Designing a minibinder against LSm1

The starting design is an 87-residue minibinder that lays its first strand alongside a strand of its target, the U6 snRNA-associated Sm-like protein LSm1, and rests its first helix on the adjoining sheet.

Target sequence: MSVLPGICTLLEEIDKKIMVELRDGRILIGYLRSIDQFANLVLHRTVERIHVDSRYGEIPLGVFIVRGDNVVLLGEFDDDKDRTTKLIRVSKEEILEAQVLEQKVKQEKEQIRIKALKERGFSYQLDTTHEDY

Starting design: SEDFEELQRLLEELSRLLEELIRRGGDPEIERRIKRVLDRIIEILERSPGFRKVILFLPRLPDIQIIVRWDPEKRKWKIEFFIAPSQ

Backbone model:
């Protein structure tokens, strides 16, 4: 009977404040309270930290369960080093508003990029047609 | 963030390289590529605030875990691989 080494090393982190990055890019900060046999994590006093430009905000989540297969990184969180950040802490409401605006800008840029690629595709087809003629 | 997206790409590449290294039983060129990928990962972690110990999760290789730890005496990052026994 073998024990997966990832679970053993995760047990060392129980009751510590940790930061977890998920595959979808979310950053969670909380206290690791338990781990199951599938490396699912139970975090307490959890916040989601959202970054926009040089600003960040935190959304309280309370008790949060993280599926092990969604974890990219788990780091021991150091409050002392975090206090030295040059990032500007803002309210939950402000960071959420900033996040919506950032997503709208990214969507607009993606639409411009898609349109540019489509125009190059049309231009290539037209050039090929002219060459045939 | 861009750094975290790049980290995920590097972990995917590392997983591919480790899979190949295990299959071949060693290969100096693959080992050099692994070293370059690990160096890039360290650069990203150095830009991140506040970590002293990081556990990295590899796609497709749940039996392999990478622990990256700051060594204050040597003033450099130490990288440890843990491989589950296949018993």
């Amino acid at each position: 009977m073998s024990v997966l080494p990832g679970i053993c090393t995760l047990l060392e982190e129980i009751d510590k404040k940790i930061m977890v990055e998920l595959r979808d890019g979310r950053i969670l900060i909380g206290y690791l309270r338990s781990i199951d046999q599938f490396a699912n994590l139970v975090l307490h006093r959890t916040v989601e930290r959202i970054h926009v430009d040089s600003r960040y905000g935190e959304i309280p989540l309370g008790v949060f369960i993280v599926r092990g297969d969604n974890v990219v990184l788990l780091g021991e969180f150091d409050d002392d080093k975090d206090r030295t950040t040059k990032l500007i802490r803002v309210s939950k409401e402000e960071i959420l508003e900033a996040q919506v605006l950032e997503q709208k800008v990214k969507q607009e840029k993606e639409q411009i990029r898609i349109k540019a690629l489509k125009e190059r595709g049309f231009s290539y087809q037209l050039d090929t047609t002219h060459e045939d003629y | 963030s861009e750094d975290f997206e790049e980290l995920q790409r590097l972990l995917e590449e590392l997983s591919r390289l480790l899979e190949e290294l295990i299959r071949r039983g060693g290969d100096p060129e693959i080992e050099r590529r692994i070293k370059r990928v690990l160096d890039r990962i360290i650069e990203i972690l150095e830009r991140s605030p506040g970590f002293r110990k990081v556990i990295l999760f590899l796609p497709r290789l749940p039996d392999i875990q990478i622990i990256v730890r700051w060594d204050p005496e040597k003033r450099k990052w130490k990288i440890e691989f843990f491989i589950a026994p296949s018993q």

Binder residues K53, I55 and F57 make backbone hydrogen bonds with target E76, L74 and V72, respectively. From the helix, binder F4 lies against target E21 and I27, while binder Q8 reaches target R23 and V72. The binder's second strand meets the target helix that carries G6 and T9.

Structures and outcomes here are computed, not measured, with each edit judged by how a prediction model scores the interface. Every variant is made from, and compared with, the best design so far, called the working design.

1. What does G50A do in the loop before the binder's first strand? Predicted affinity stays about level. Glycine only brushes the target, whereas alanine rests against target D78 and forms a backbone hydrogen bond with it. These contacts bring no clear benefit, and the starting design remains the working design.

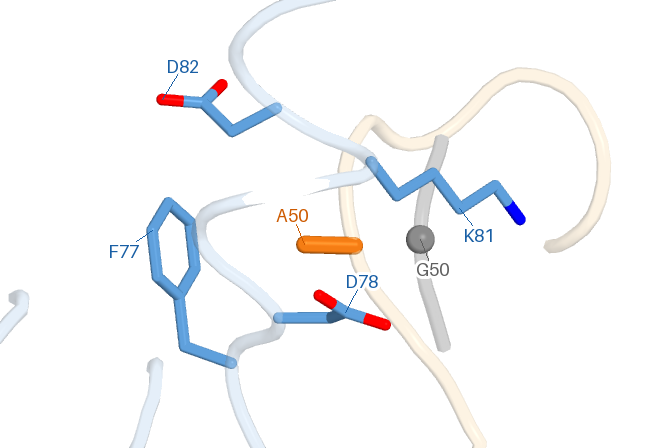
G50A is shown with the old residue in gray, the new one in orange, and target F77, D78, K81 and D82 in blue. Each close-up shows one of several predicted models, with close polar atoms joined by dashes; the discussion ignores those that don't recur across predictions.

2. How does K53I fare in the first strand? Predicted affinity falls. Lysine forms salt bridges with target E12 and E13 and leans on target E76, while isoleucine keeps only the backbone bond to E76. An uncharged side chain probably suits this acidic patch poorly, so lysine stays.

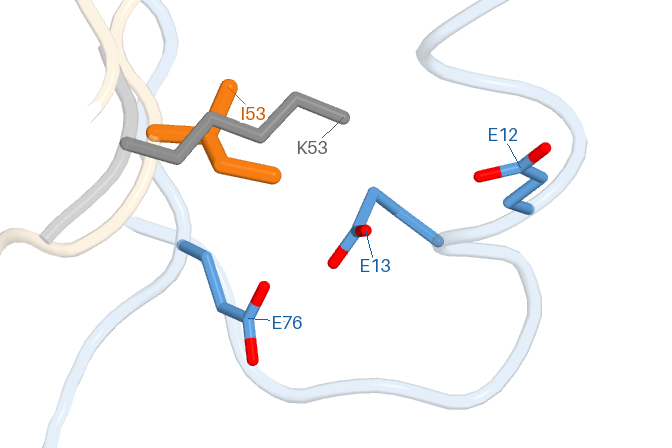
K53I is shown beside target E12, E13 and E76.

3. What comes of the two loop edits D63N/A84S? The variant is about equal by the score and is set aside. Binder position 63 has no lasting target contact either way. Serine gives up alanine's contact with target P5, and binder R52 loses its salt bridge to target D78, suggesting that neither interaction is essential here.

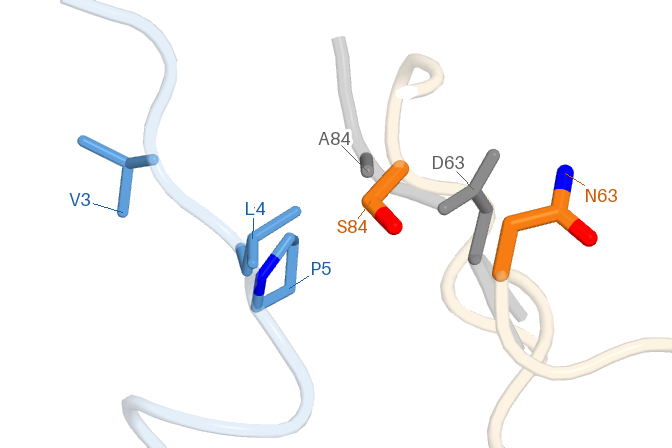
D63N/A84S is shown with target V3, L4 and P5.

4. Does K78V, in the third strand, change anything? Predicted affinity is essentially unchanged. Neither lysine nor valine engages the target steadily, which may be why removing this charge costs so little compared with removing that of binder K53. The edit is not kept.

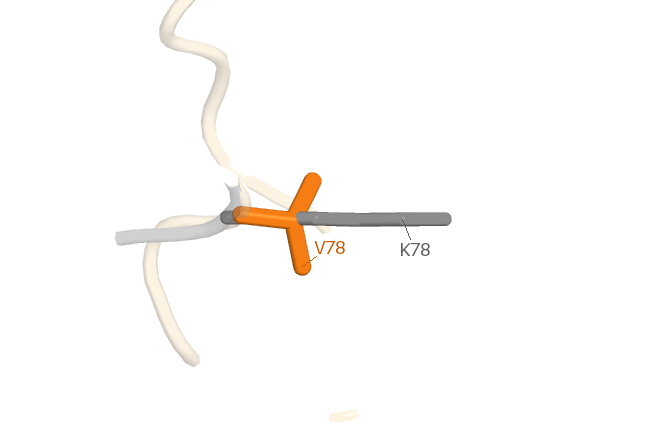
K78V is shown with no target residue near enough to draw.

5. What happens with L11V in the first helix? Predicted affinity rises. Leucine only grazes target V72, but the shorter valine settles against it. Binder F4 also gains contact with target M19, and binder S1 with target H51, so the smaller side chain may let the helix sit more snugly on the sheet. This variant becomes the working design.

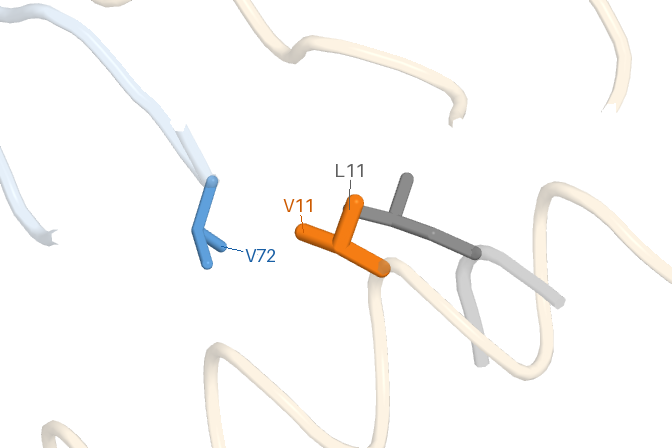
L11V is shown next to target V72.

6. How does the same helix take F4I? Predicted affinity is far lower. Phenylalanine spans target M19, E21, I27 and H51. Isoleucine no longer reaches M19, and binder Q8 comes away from target V72. The broad aromatic ring seems to cover this surface in a way the smaller, branched side chain cannot, and it is retained.

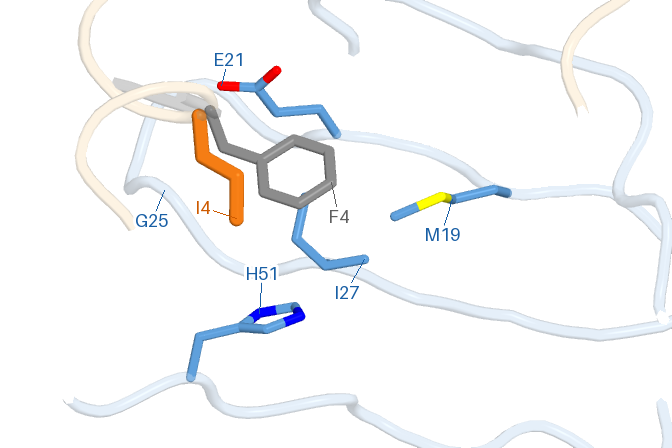
F4I is shown among target M19, E21, G25, I27 and H51.

7. What is the effect of L45S/G50Q, in the second helix and the loop after it? Predicted affinity falls sharply, and the pair is dropped. Serine loses the hydrogen bond that binder L45 makes through its backbone to target K81. Glutamine keeps the backbone bond to target D78 that glycine makes in the working design, and adds contacts with target M19, F77 and D82. Trading a helical leucine for a small polar residue may unsettle the binder's fold, but this variant cannot separate the two edits.

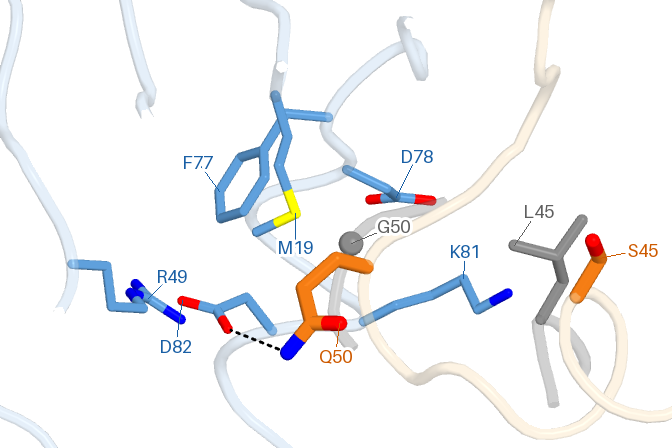
L45S/G50Q is shown with target M19, R49, F77, D78, K81 and D82.

8. Where does Q8E/W77Y, in the first helix and third strand, leave the design? It is inferior by the score and is not kept. Glutamate still touches target V72, but it loses glutamine's hydrogen bond to the backbone of target R23 and puts a negative charge near target E21. Repulsion is a plausible cause. Binder position 77 stays off the interface, though an effect of tyrosine on the fold cannot be excluded.

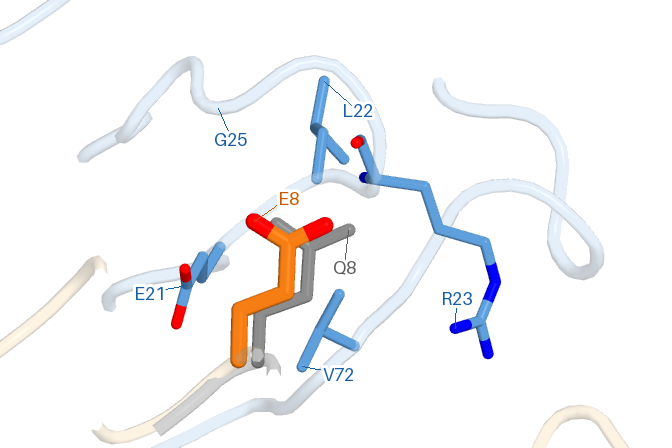
Q8E is shown near target E21, L22, R23, G25 and V72.

9. What about Q8R/F51L, in the first helix and the loop before the first strand? Predicted affinity is higher. Arginine trades glutamine's hydrogen bond for a salt bridge with target E21 and lies along target R23, G25 and V72. Leucine keeps phenylalanine's contacts with target M19 and G75, but not those with L73 and K81. A preference for positive charge near target E21 would fit both this result and the glutamate variant, although neither edit is tested alone. Both enter the working design.

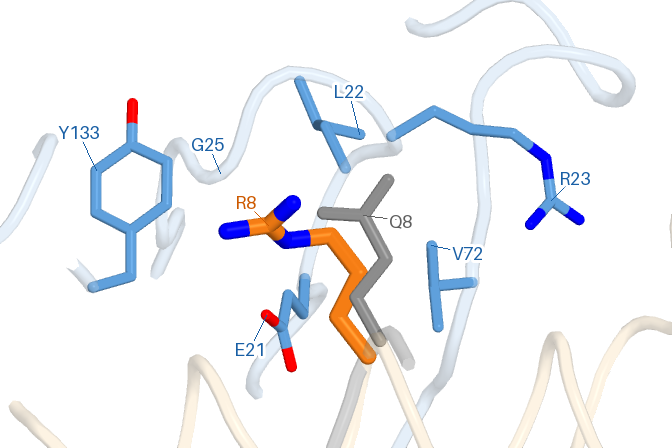
Q8R is shown with target E21, L22, R23, G25, V72 and Y133.

10. Does E5Q in the first helix make a difference? Predicted affinity holds steady. Both glutamate and glutamine sit at the fringe of target E21, apparently too loosely engaged for the charge to matter. The working design stays as it is.

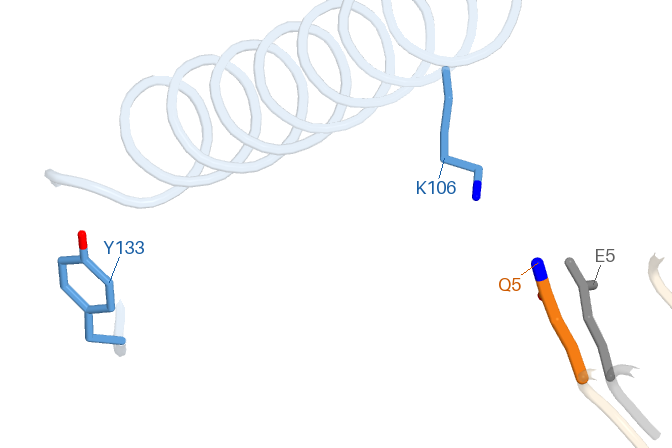
E5Q is shown with target K106 and Y133.

11. What does F4V do in the first helix? The variant is far inferior by the score and is discarded. Valine touches target E21, G25 and I27 but loses the ring's contacts with target M19 and H51. The salt bridge from binder R8 to target E21 also disappears. Together with the isoleucine result, this suggests that being hydrophobic is not enough here, and that the size or flat shape of phenylalanine matters.

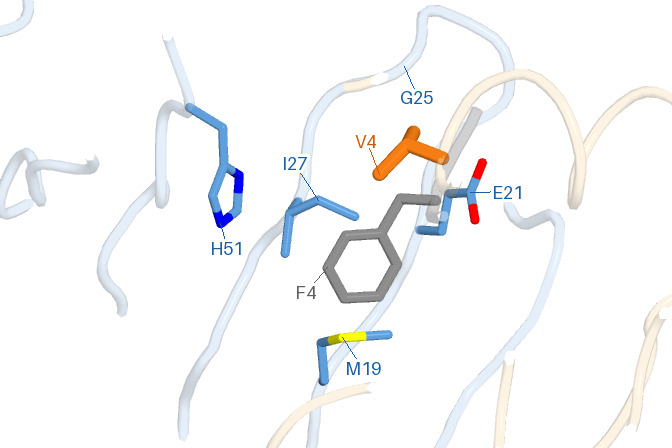
F4V is shown against target M19, E21, G25, I27 and H51.

12. How does V54H/A84W, in the first strand and the binder's tail, turn out? Predicted affinity falls steeply, so neither edit is kept. Histidine stays against target L73 but loses valine's contact with target G75. Tryptophan, replacing an alanine that now hardly meets the target, reaches target G6, I7 and L10 and hydrogen-bonds to the backbone of target Q37. A polar ring may fit badly in the nonpolar space beside the paired strands, or the tryptophan may be awkward to accommodate despite its new contacts.

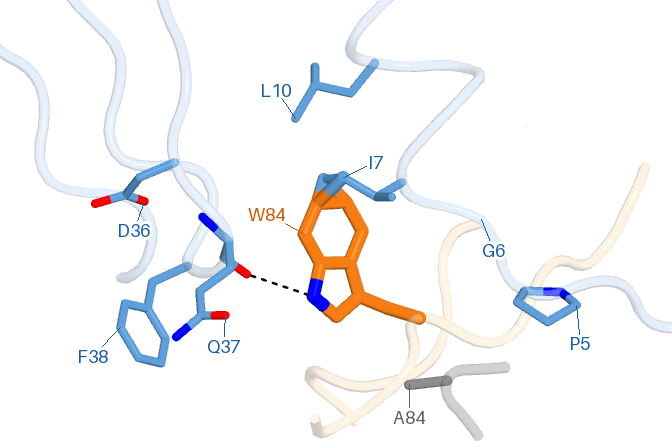
A84W is shown with target P5, G6, I7, L10, D36, Q37 and F38.

13. What follows from L51K/Q65H, in the loop before the first strand and in the second strand? Predicted affinity is much lower, and the pair is rejected. Lysine keeps leucine's contact with target M19 but not with G75, while histidine only skims target G6, where glutamine rests. Binder K53 also loses its backbone bond and salt bridge to target E76. A charge on the nonpolar patch may disturb this end of the strand pairing, though either edit could be responsible.

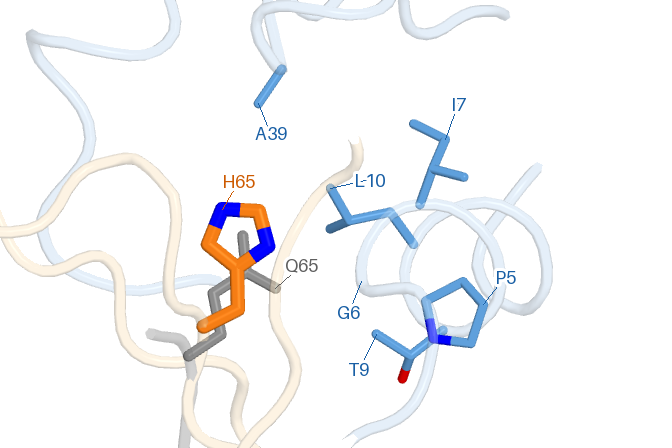
Q65H is shown near target P5, G6, I7, T9, L10 and A39.

14. What does the loop edit G50Q do by itself? Predicted affinity rises, and the edit joins the working design. Where glycine makes only glancing contact, glutamine lies against target F77 and D82 and forms a backbone hydrogen bond with target D78. Binder R52 gains a salt bridge to that same aspartate. Alanine makes the backbone bond without benefit in an earlier design, so glutamine's longer reach may be what counts. The result also points toward L45S as the problem in variant 7, although the working design has changed since then.

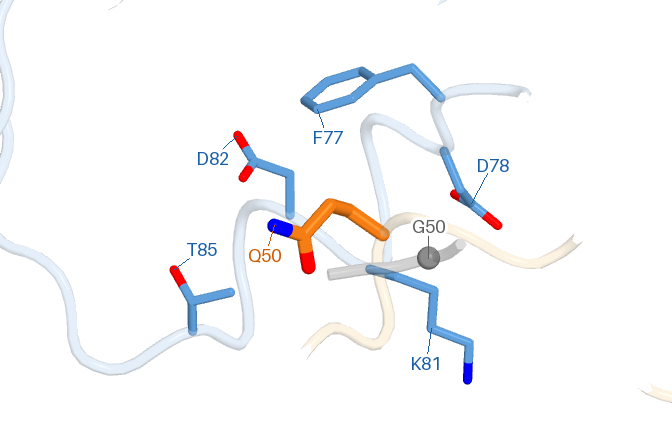
G50Q is shown beside target F77, D78, K81, D82 and T85.

15. How does the third strand respond to F82H? The variant roughly ties with the working design by the score. Histidine gives up phenylalanine's contact with target T9, so this ring appears much less important than the one at binder position 4. The edit is not carried forward.

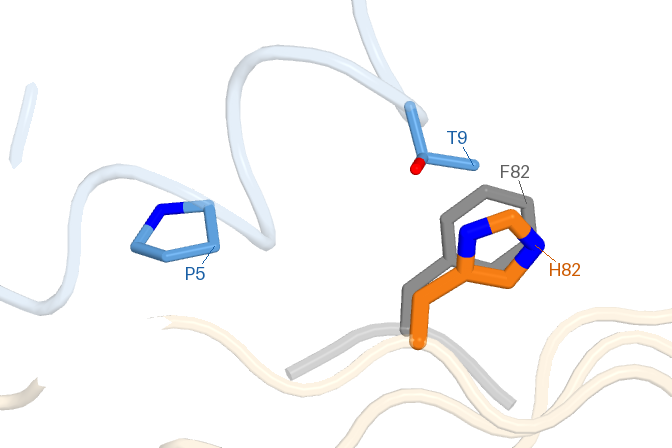
F82H is shown with target P5 and T9.

16. What results from L38F/I83V, in the second helix and third strand? Predicted affinity hardly moves, and the pair is left out. Binder position 38 has no steady target contact before or after. Isoleucine just brushes target P5, whereas valine rests on target V3 and makes a backbone hydrogen bond with target L4. The contacts do not explain why this brings no gain.

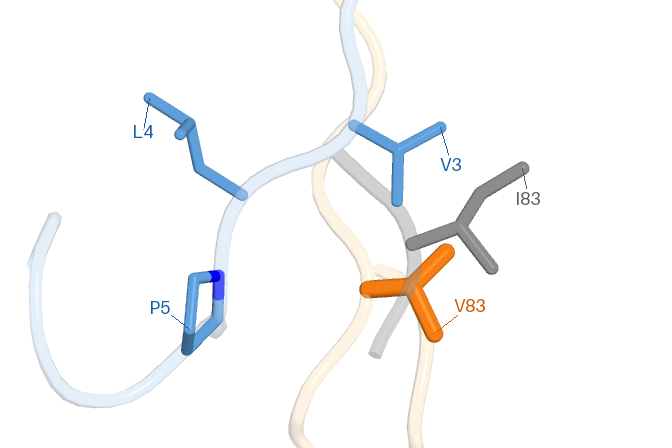
I83V is shown alongside target V3, L4 and P5.

17. Does L38F/D63N, in the second helix and a loop, alter the picture? Predicted affinity is about the same. Neither position holds a target contact with its old or new side chain, consistent with the neutral results when each edit appears in another pair. The working design is unchanged.

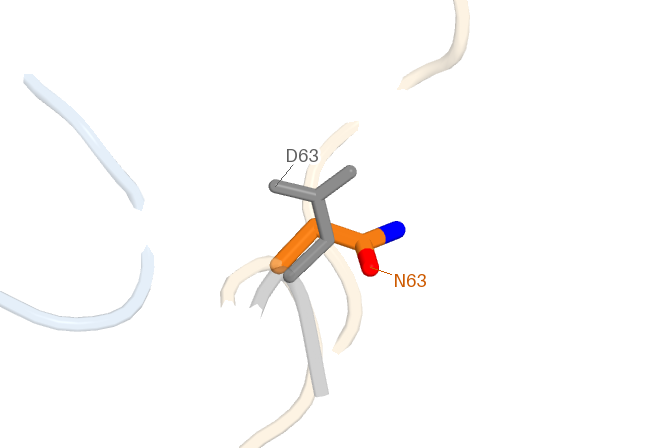
D63N is shown with no target residue close enough to appear.

The best design overall is variant 14, which carries Q8R/L11V/G50Q/F51L. Its predicted affinity is far higher than that of the starting design, and its interface is modelled with confidence.

Final design: SEDFEELRRLVEELSRLLEELIRRGGDPEIERRIKRVLDRIIEILERSPQLRKVILFLPRLPDIQIIVRWDPEKRKWKIEFFIAPSQ

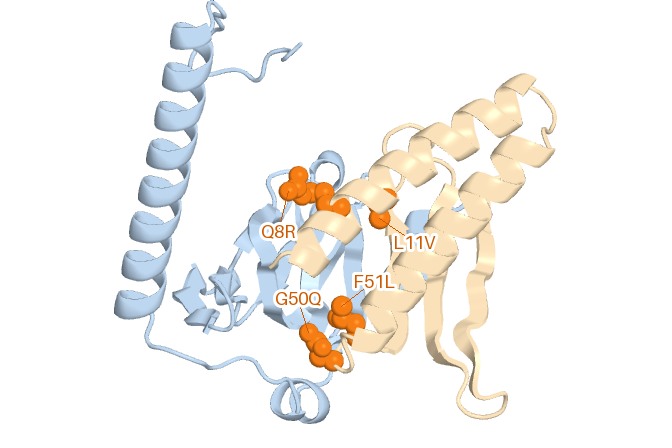
The final complex is shown with the target in pale blue, the binder in pale orange, and the side chains that differ from the start as orange spheres.

Against LSm1, the predictions favor a binder that pairs its strand with target V72, L74 and E76 and supports that pairing with well-matched side chains. Binder position 53 does better with lysine, facing the acidic target residues E12, E13 and E76. Nonpolar binder residues L51, V54, L56 and F57 cover the surface around target M19 and V71 to G75. In the preceding loop, glutamine is favored at binder position 50, where it reaches target F77 and D82.

On the binder's first helix, the predictions favor a broad aromatic ring at position 4 over target M19, I27 and H51, and a compact valine at position 11 against target V72. They probably also favor a positive charge at position 8, beside target E21.

The clearest things to avoid are replacing binder F4 with a smaller branched residue and making binder K53 hydrophobic. Paired edits argue, less certainly, against an acid at binder position 8, serine at 45, and charged or polar residues at 51 and 54. Extra contacts from the binder's far end, at positions 83 and 84, bring no predicted gain in the variants that make them.